The target is a LytTR family transcriptional regulator from Taibaiella lutea.

Target sequence: MSNDTTNKSFSRHLENNRELFIKTGVRYEKLDLTNLLFVQTEGKYIALHFKDGKRLLRVSLVNFLKESSHLNLIRIHKGFAINTDYINSYTSQEVTVLDNEIPIGRSYKGNWVNYLNKTNKKNLGR

Starting minibinder: VLTEEQIEEILEDIGFDADEVEDTLQEMRNDPEMSGRERRRSLQKIRDYIREAIRLVRRLLAQ

The two are predicted to dock like this:
Amino acid sequence: MSNDTTNKSFSRHLENNRELFIKTGVRYEKLDLTNLLFVQTEGKYIALHFKDGKRLLRVSLVNFLKESSHLNLIRIHKGFAINTDYINSYTSQEVTVLDNEIPIGRSYKGNWVNYLNKTNKKNLGR
Amino acid sequence: VLTEEQIEEILEDIGFDADEVEDTLQEMRNDPEMSGRERRRSLQKIRDYIREAIRLVRRLLAQ
């Protein structure tokens, strides 16, 4: 089994802003999540989609989001969480994150509406 | 006979199955429009994850 492409354990809580420690073999390596656009489930992995590539982690989306609560990620679908810093546009059915159309799931519309309400309140308070 | 790496992977898979059960339960609770058919399908997924987790635990216990 290759340790270079598989993160078998994600157990350390991230304290810092946009960083994630990933276990590779016996060591933990720091991953910079600054350019993270969105996260997508892929079987037992999640795919972290960056501006310049993709990285797979062997962890559930639920657990990743719990450990990454310091990031501007919101879950809008069973299989997707998006970084709100990179939202370009949206419809009632989807959110566009740069050039990526991400569907809004029926069970997750509350998360999306809550984000919109907070954003509208900030805009109005100006 | 399982290696330490194989044991760790099995433990991670059990954790994944548990996470998926909880996630599916939350999805069901948060969907006011879920049909009876959709609810049955979600319960079937939960059953399948639980069955898989039990299978994996039994593999470890056989060590």

Every structure and effect reported here comes from a computed prediction of the interface, not from measurement.

The first mutant makes the binder edits E8R, D19T and D31Y, and the predicted effect is neutral. Position 8 loses its salt bridge to target K23, and position 19 trades hydrogen bonding and packing with target S60 for packing against V62. Y31 replaces a salt bridge to target R106 with a hydrogen bond and rests against R106 and S107, while binder E27 gains contact with target S107 and Y108. Gains and losses may cancel. The starting design remains the parent, the best design so far.

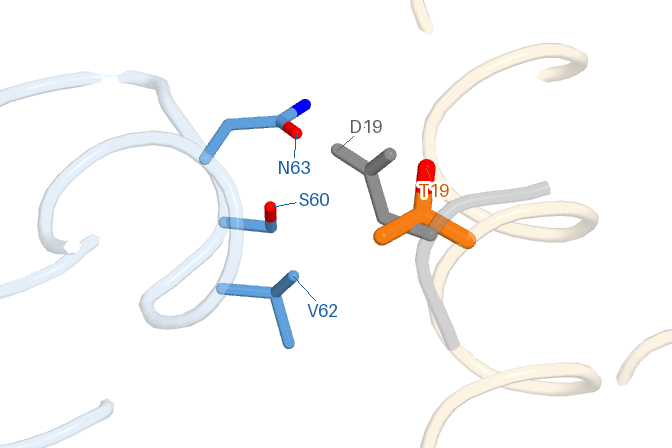
D19T beside target S60, V62 and N63, with the old side chain gray, the new one orange and target residues blue. Only one of the repeated predictions is pictured each time, with dashes for its possible hydrogen bonds; the text follows the consensus of the predictions, so the two can differ.

D31H alone has a negative predicted effect. The aspartate pairs with target R106, a charge match that a mostly uncharged histidine probably cannot replace. The mutant has no reliable modelled placement, so its contacts are unknown.

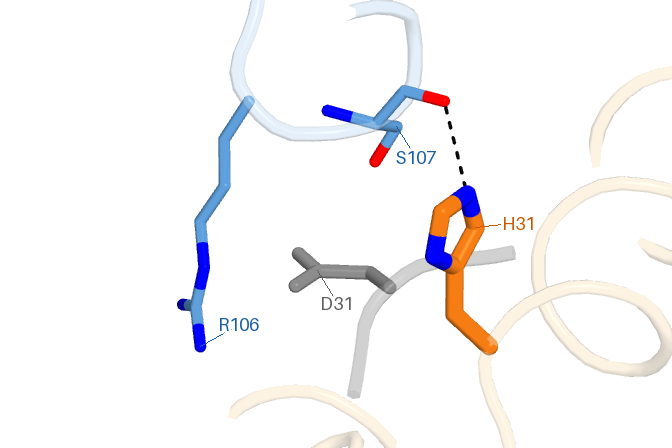
D31H with target R106 and S107.

For E27T with D31Q, the predicted effect is strongly negative. In the parent, E27 forms a salt bridge to target K78 and a backbone hydrogen bond with S107, and D31 pairs with target R106. Removing both acids from this basic patch may be why the binder's position becomes uncertain, though neither edit can be singled out.

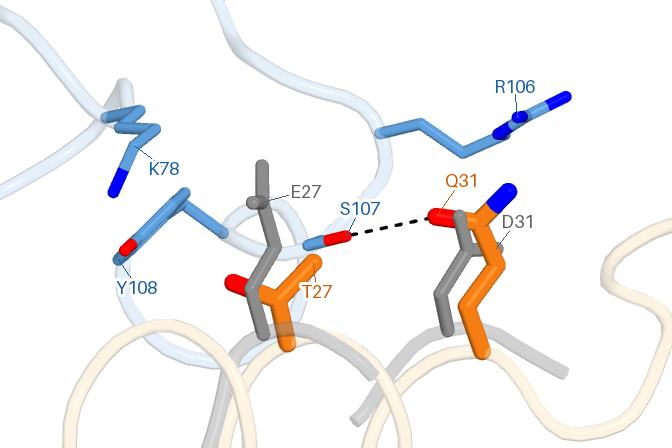
E27T and D31Q near target K78, R106, S107 and Y108.

Combining E9N, D13S and E38K also gives a large negative predicted effect. Binder E9 and D13 both pair with target R58, and binder E38 with target R106. All three acids disappear, and the new lysine could repel R106. No dependable arrangement emerges to show which loss matters most.

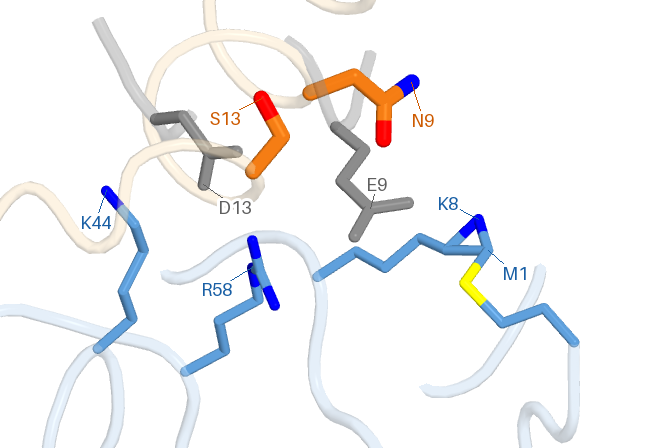
E9N and D13S, with the mutant laid onto the parent's pose, near target M1, K8, K44 and R58.

G15Q, F16W and N30D together have a positive predicted effect, and this mutant becomes the parent. W16 lies against target K44 and S60, as the phenylalanine does. Position 15 still has no lasting contact, and position 30 still only grazes target S107. Elsewhere, binder E22 gains a salt bridge to target K66, and binder D13 stops packing against target K44. The larger ring may cover more surface, and glutamine suits a helix better than glycine, but the contributions cannot be separated.

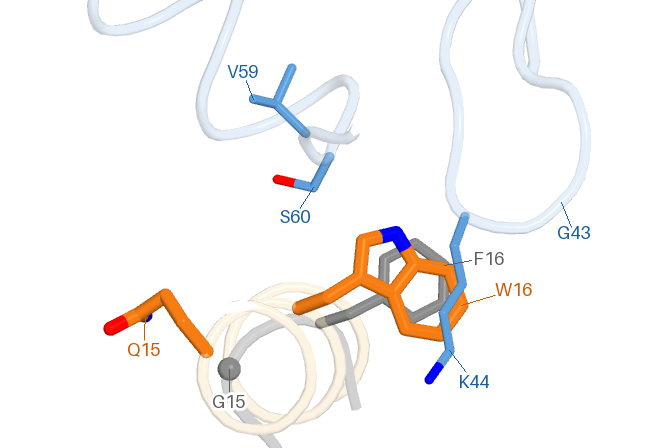
F16W and G15Q with target G43, K44, V59 and S60.

With E5M and E52K, the predicted effect is negative. The glutamates only brush target V26 and K44, respectively, and neither replacement holds a contact. Binder E12 gains a salt bridge to target R58, and binder W16 adds packing against target G43 and V59, yet these do not compensate. A less acidic binder may simply suit this basic surface less well.

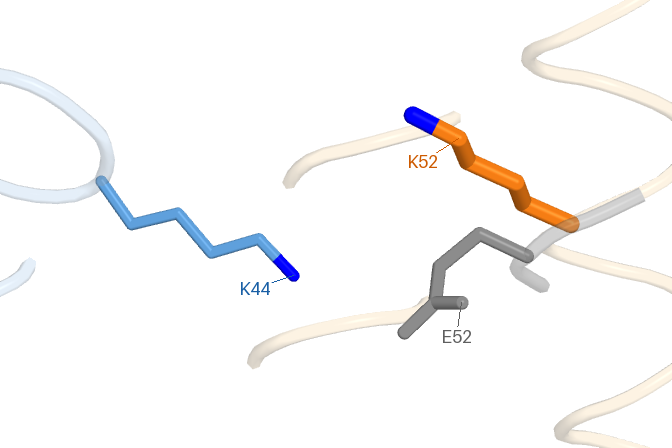
E52K and target K44.

D17Y comes out neutral in the prediction and is not kept. Although D17 pairs with target K44 in the starting design, it has no stable contact in this parent. The tyrosine hydrogen-bonds to K44 and lies against it, so an added contact need not mean a better design.

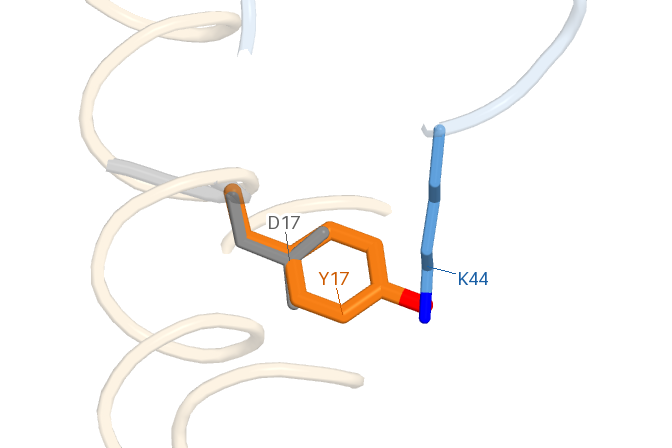
D17Y next to target K44.

The predicted effect of E20M is positive, and the edit is carried forward. Both side chains only skim target S60, so local contacts do not explain the gain. The one new interaction is farther along the binder, where D31 hydrogen-bonds to target S107.

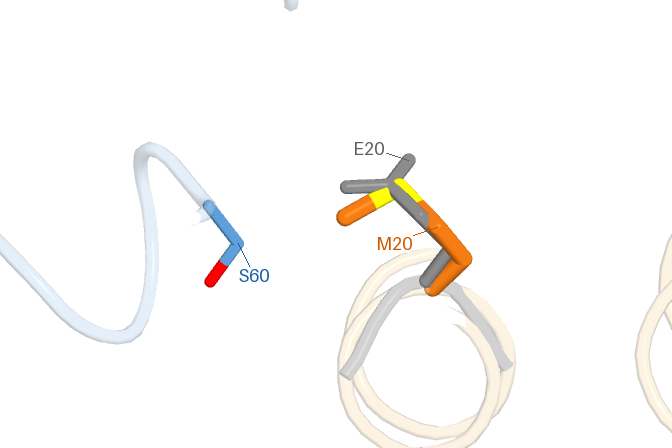
E20M near target S60.

W16T produces a strongly negative predicted effect. Tryptophan lays a broad ring against target K44 and S60, and with threonine the binder can no longer be placed with confidence. A small, beta-branched side chain probably cannot fill that space, and it is also less favorable in a helix.

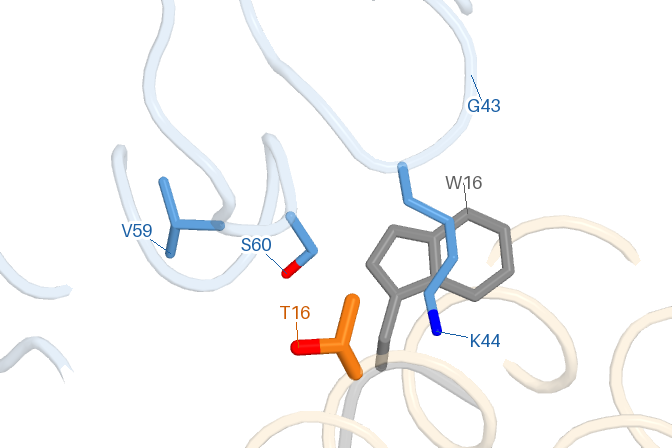
W16T among target G43, K44, V59 and S60.

For E52D, the prediction is essentially unchanged, and the parent stays. E52, on the binder's second helix, now forms a salt bridge with target K44, which the shorter aspartate hardly reaches. That bridge seems dispensable, at least while the negative charge remains.

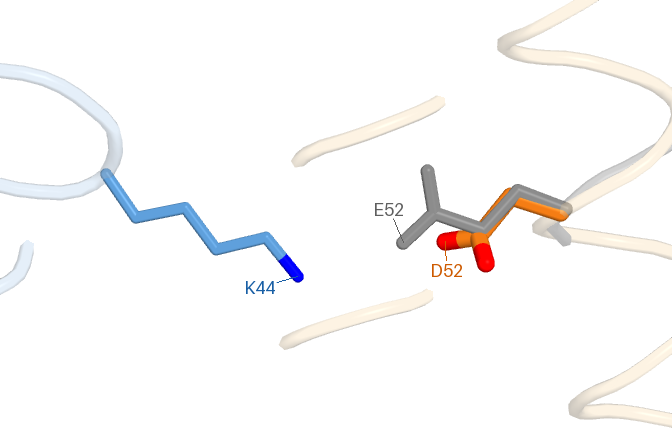
E52D with target K44.

E12L has a positive predicted effect and joins the parent. The glutamate makes only glancing contact with target G25 at this stage, and the leucine has no consistent partner. The contacts leave this improvement unexplained.

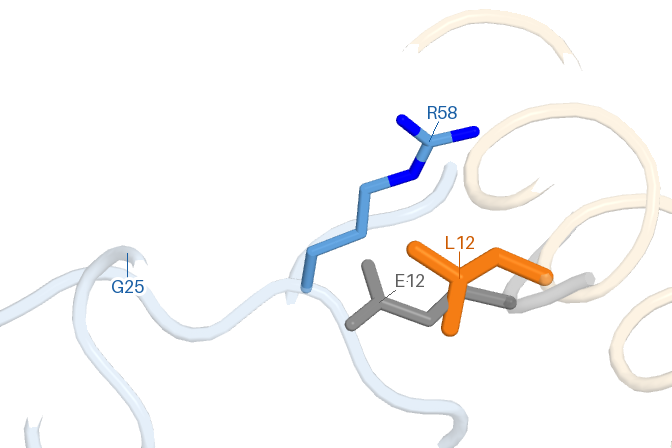
E12L near target G25 and R58.

D30N, which restores the starting residue, has a neutral predicted effect, so D30 stays. Either side chain just grazes target S107, suggesting that charge matters little here. Binder E8 also loses its salt bridge to target K23 without evident cost.

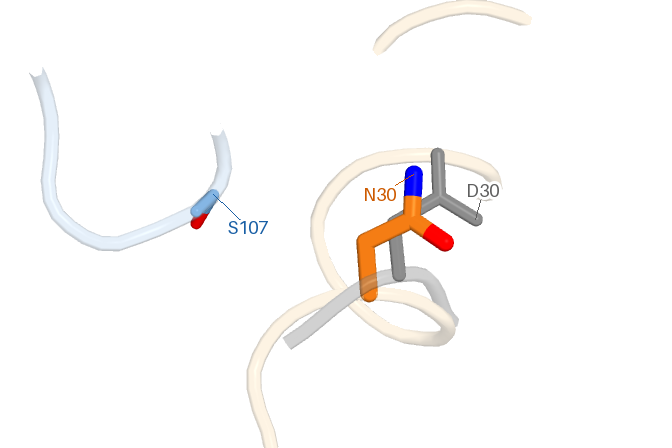
D30N beside target S107.

The predicted effect of E8D is likewise neutral, and E8 is retained. Shortening the side chain removes the salt bridge to target K23 and puts nothing in its place, further evidence that this pair is peripheral.

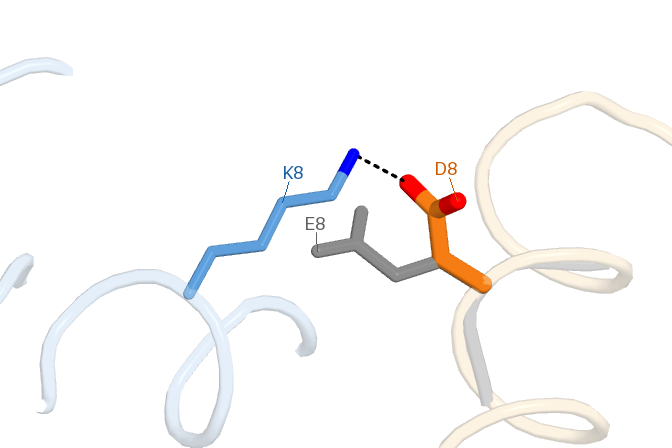
E8D near target K8, with the parent laid onto the mutant's pose.

Together, L12R, D19N and D31R have a strongly negative predicted effect. The parent's L12 has no regular partner, but its D19 hydrogen-bonds to target S60 and rests against S60 and V62, while its D31 engages target R106 and S107. The mutant's placement is unreliable. Removing two acids and adding two arginines plausibly creates repulsion, but no single edit can be blamed.

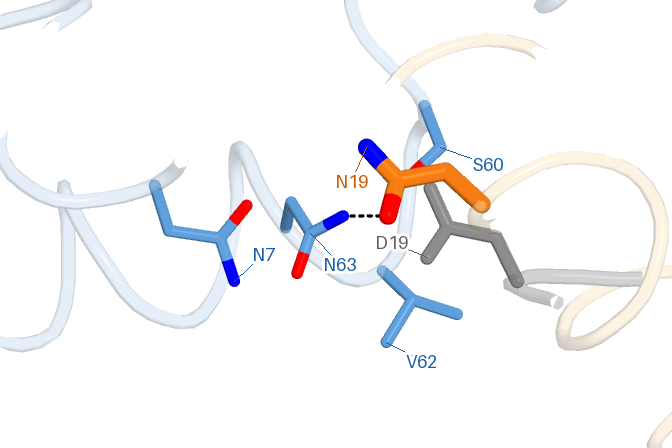
D19N with target N7, S60, V62 and N63.

For E27D, the predicted effect is negative. The salt bridge to target K78 survives, but packing against target S107 gives way to a hydrogen bond with Y108. Since the charge is the same, glutamate's extra reach seems to matter.

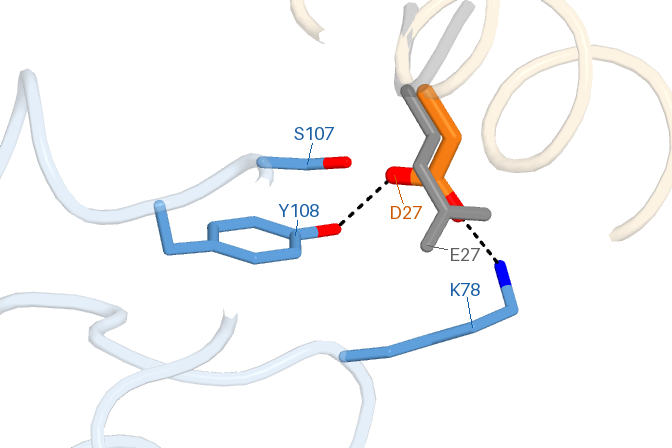
E27D among target K78, S107 and Y108.

Pairing D17Y with I50K gives a positive predicted effect, and both edits are kept. Where D17 has no lasting contact, Y17 again hydrogen-bonds to target K44 and lies along it. Position 50, on the binder's second helix, has no stable target contact before or after. Binder L12 and D13 gain packing against target K8 and K44, respectively. D17Y alone is neutral on an earlier parent and I50K is never tested alone, so the gain could reflect I50K, the combination or the changed background.

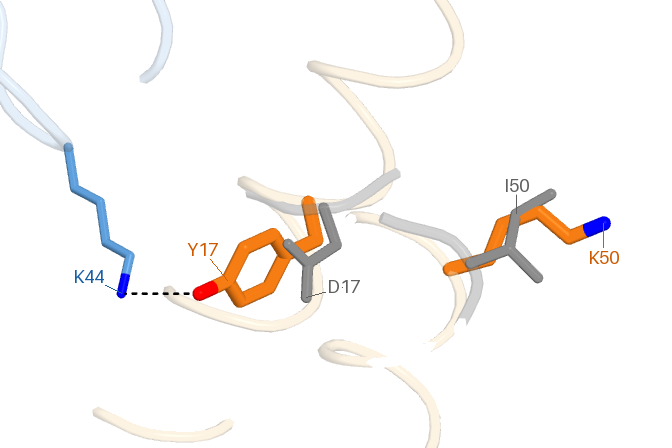
D17Y and I50K with target K44.

This mutant is the best design overall, with a large positive predicted effect relative to the start and a confidently modelled interface. It carries E12L, G15Q, F16W, D17Y, E20M, N30D and I50K.

Final sequence: VLTEEQIEEILLDIQWYADMVEDTLQEMRDDPEMSGRERRRSLQKIRDYKREAIRLVRRLLAQ

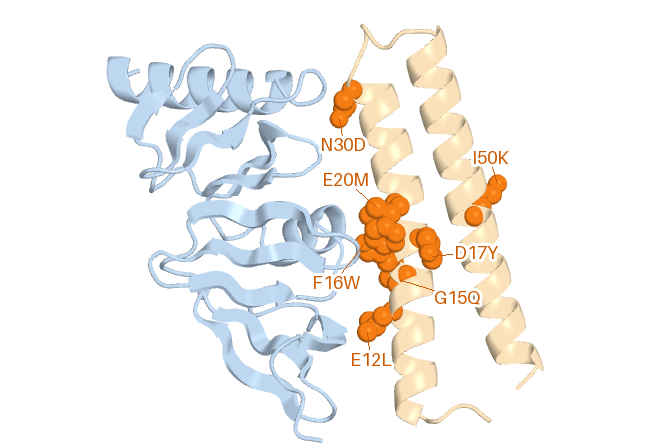
The whole final complex, with the target pale blue, the binder pale orange and side chains that differ from the start as orange spheres.

Against this target, the predictions favor an acidic first helix and following loop that meet a series of lysines and arginines. Binder E9 and D13 pair with target R58, and D13 also with target K44. Binder E22 meets target K66, binder D23 meets target R75 and K78, and binder E27 shares K78, with glutamate preferred to aspartate. Binder D31 and E33 in the loop, and E38 on the second helix, gather around target R106. Binder D19 adds a hydrogen bond to target S60. Most of these acids are supported by modelled contacts or grouped edits rather than individual tests.

Among the acids, the predictions favor a large aromatic residue at binder position 16, against target K44 and S60. They also prefer leucine at binder position 12 and methionine at 20 to glutamate, for unclear reasons, and favor Y17 together with K50. Binder positions 8, 30 and 52 tolerate conservative changes. The changes to avoid, as predicted, are a small residue such as threonine at 16, a shorter side chain at 27, histidine at 31, and combinations that strip acids facing target R58, K78 or R106, including those that put positive charges in their place.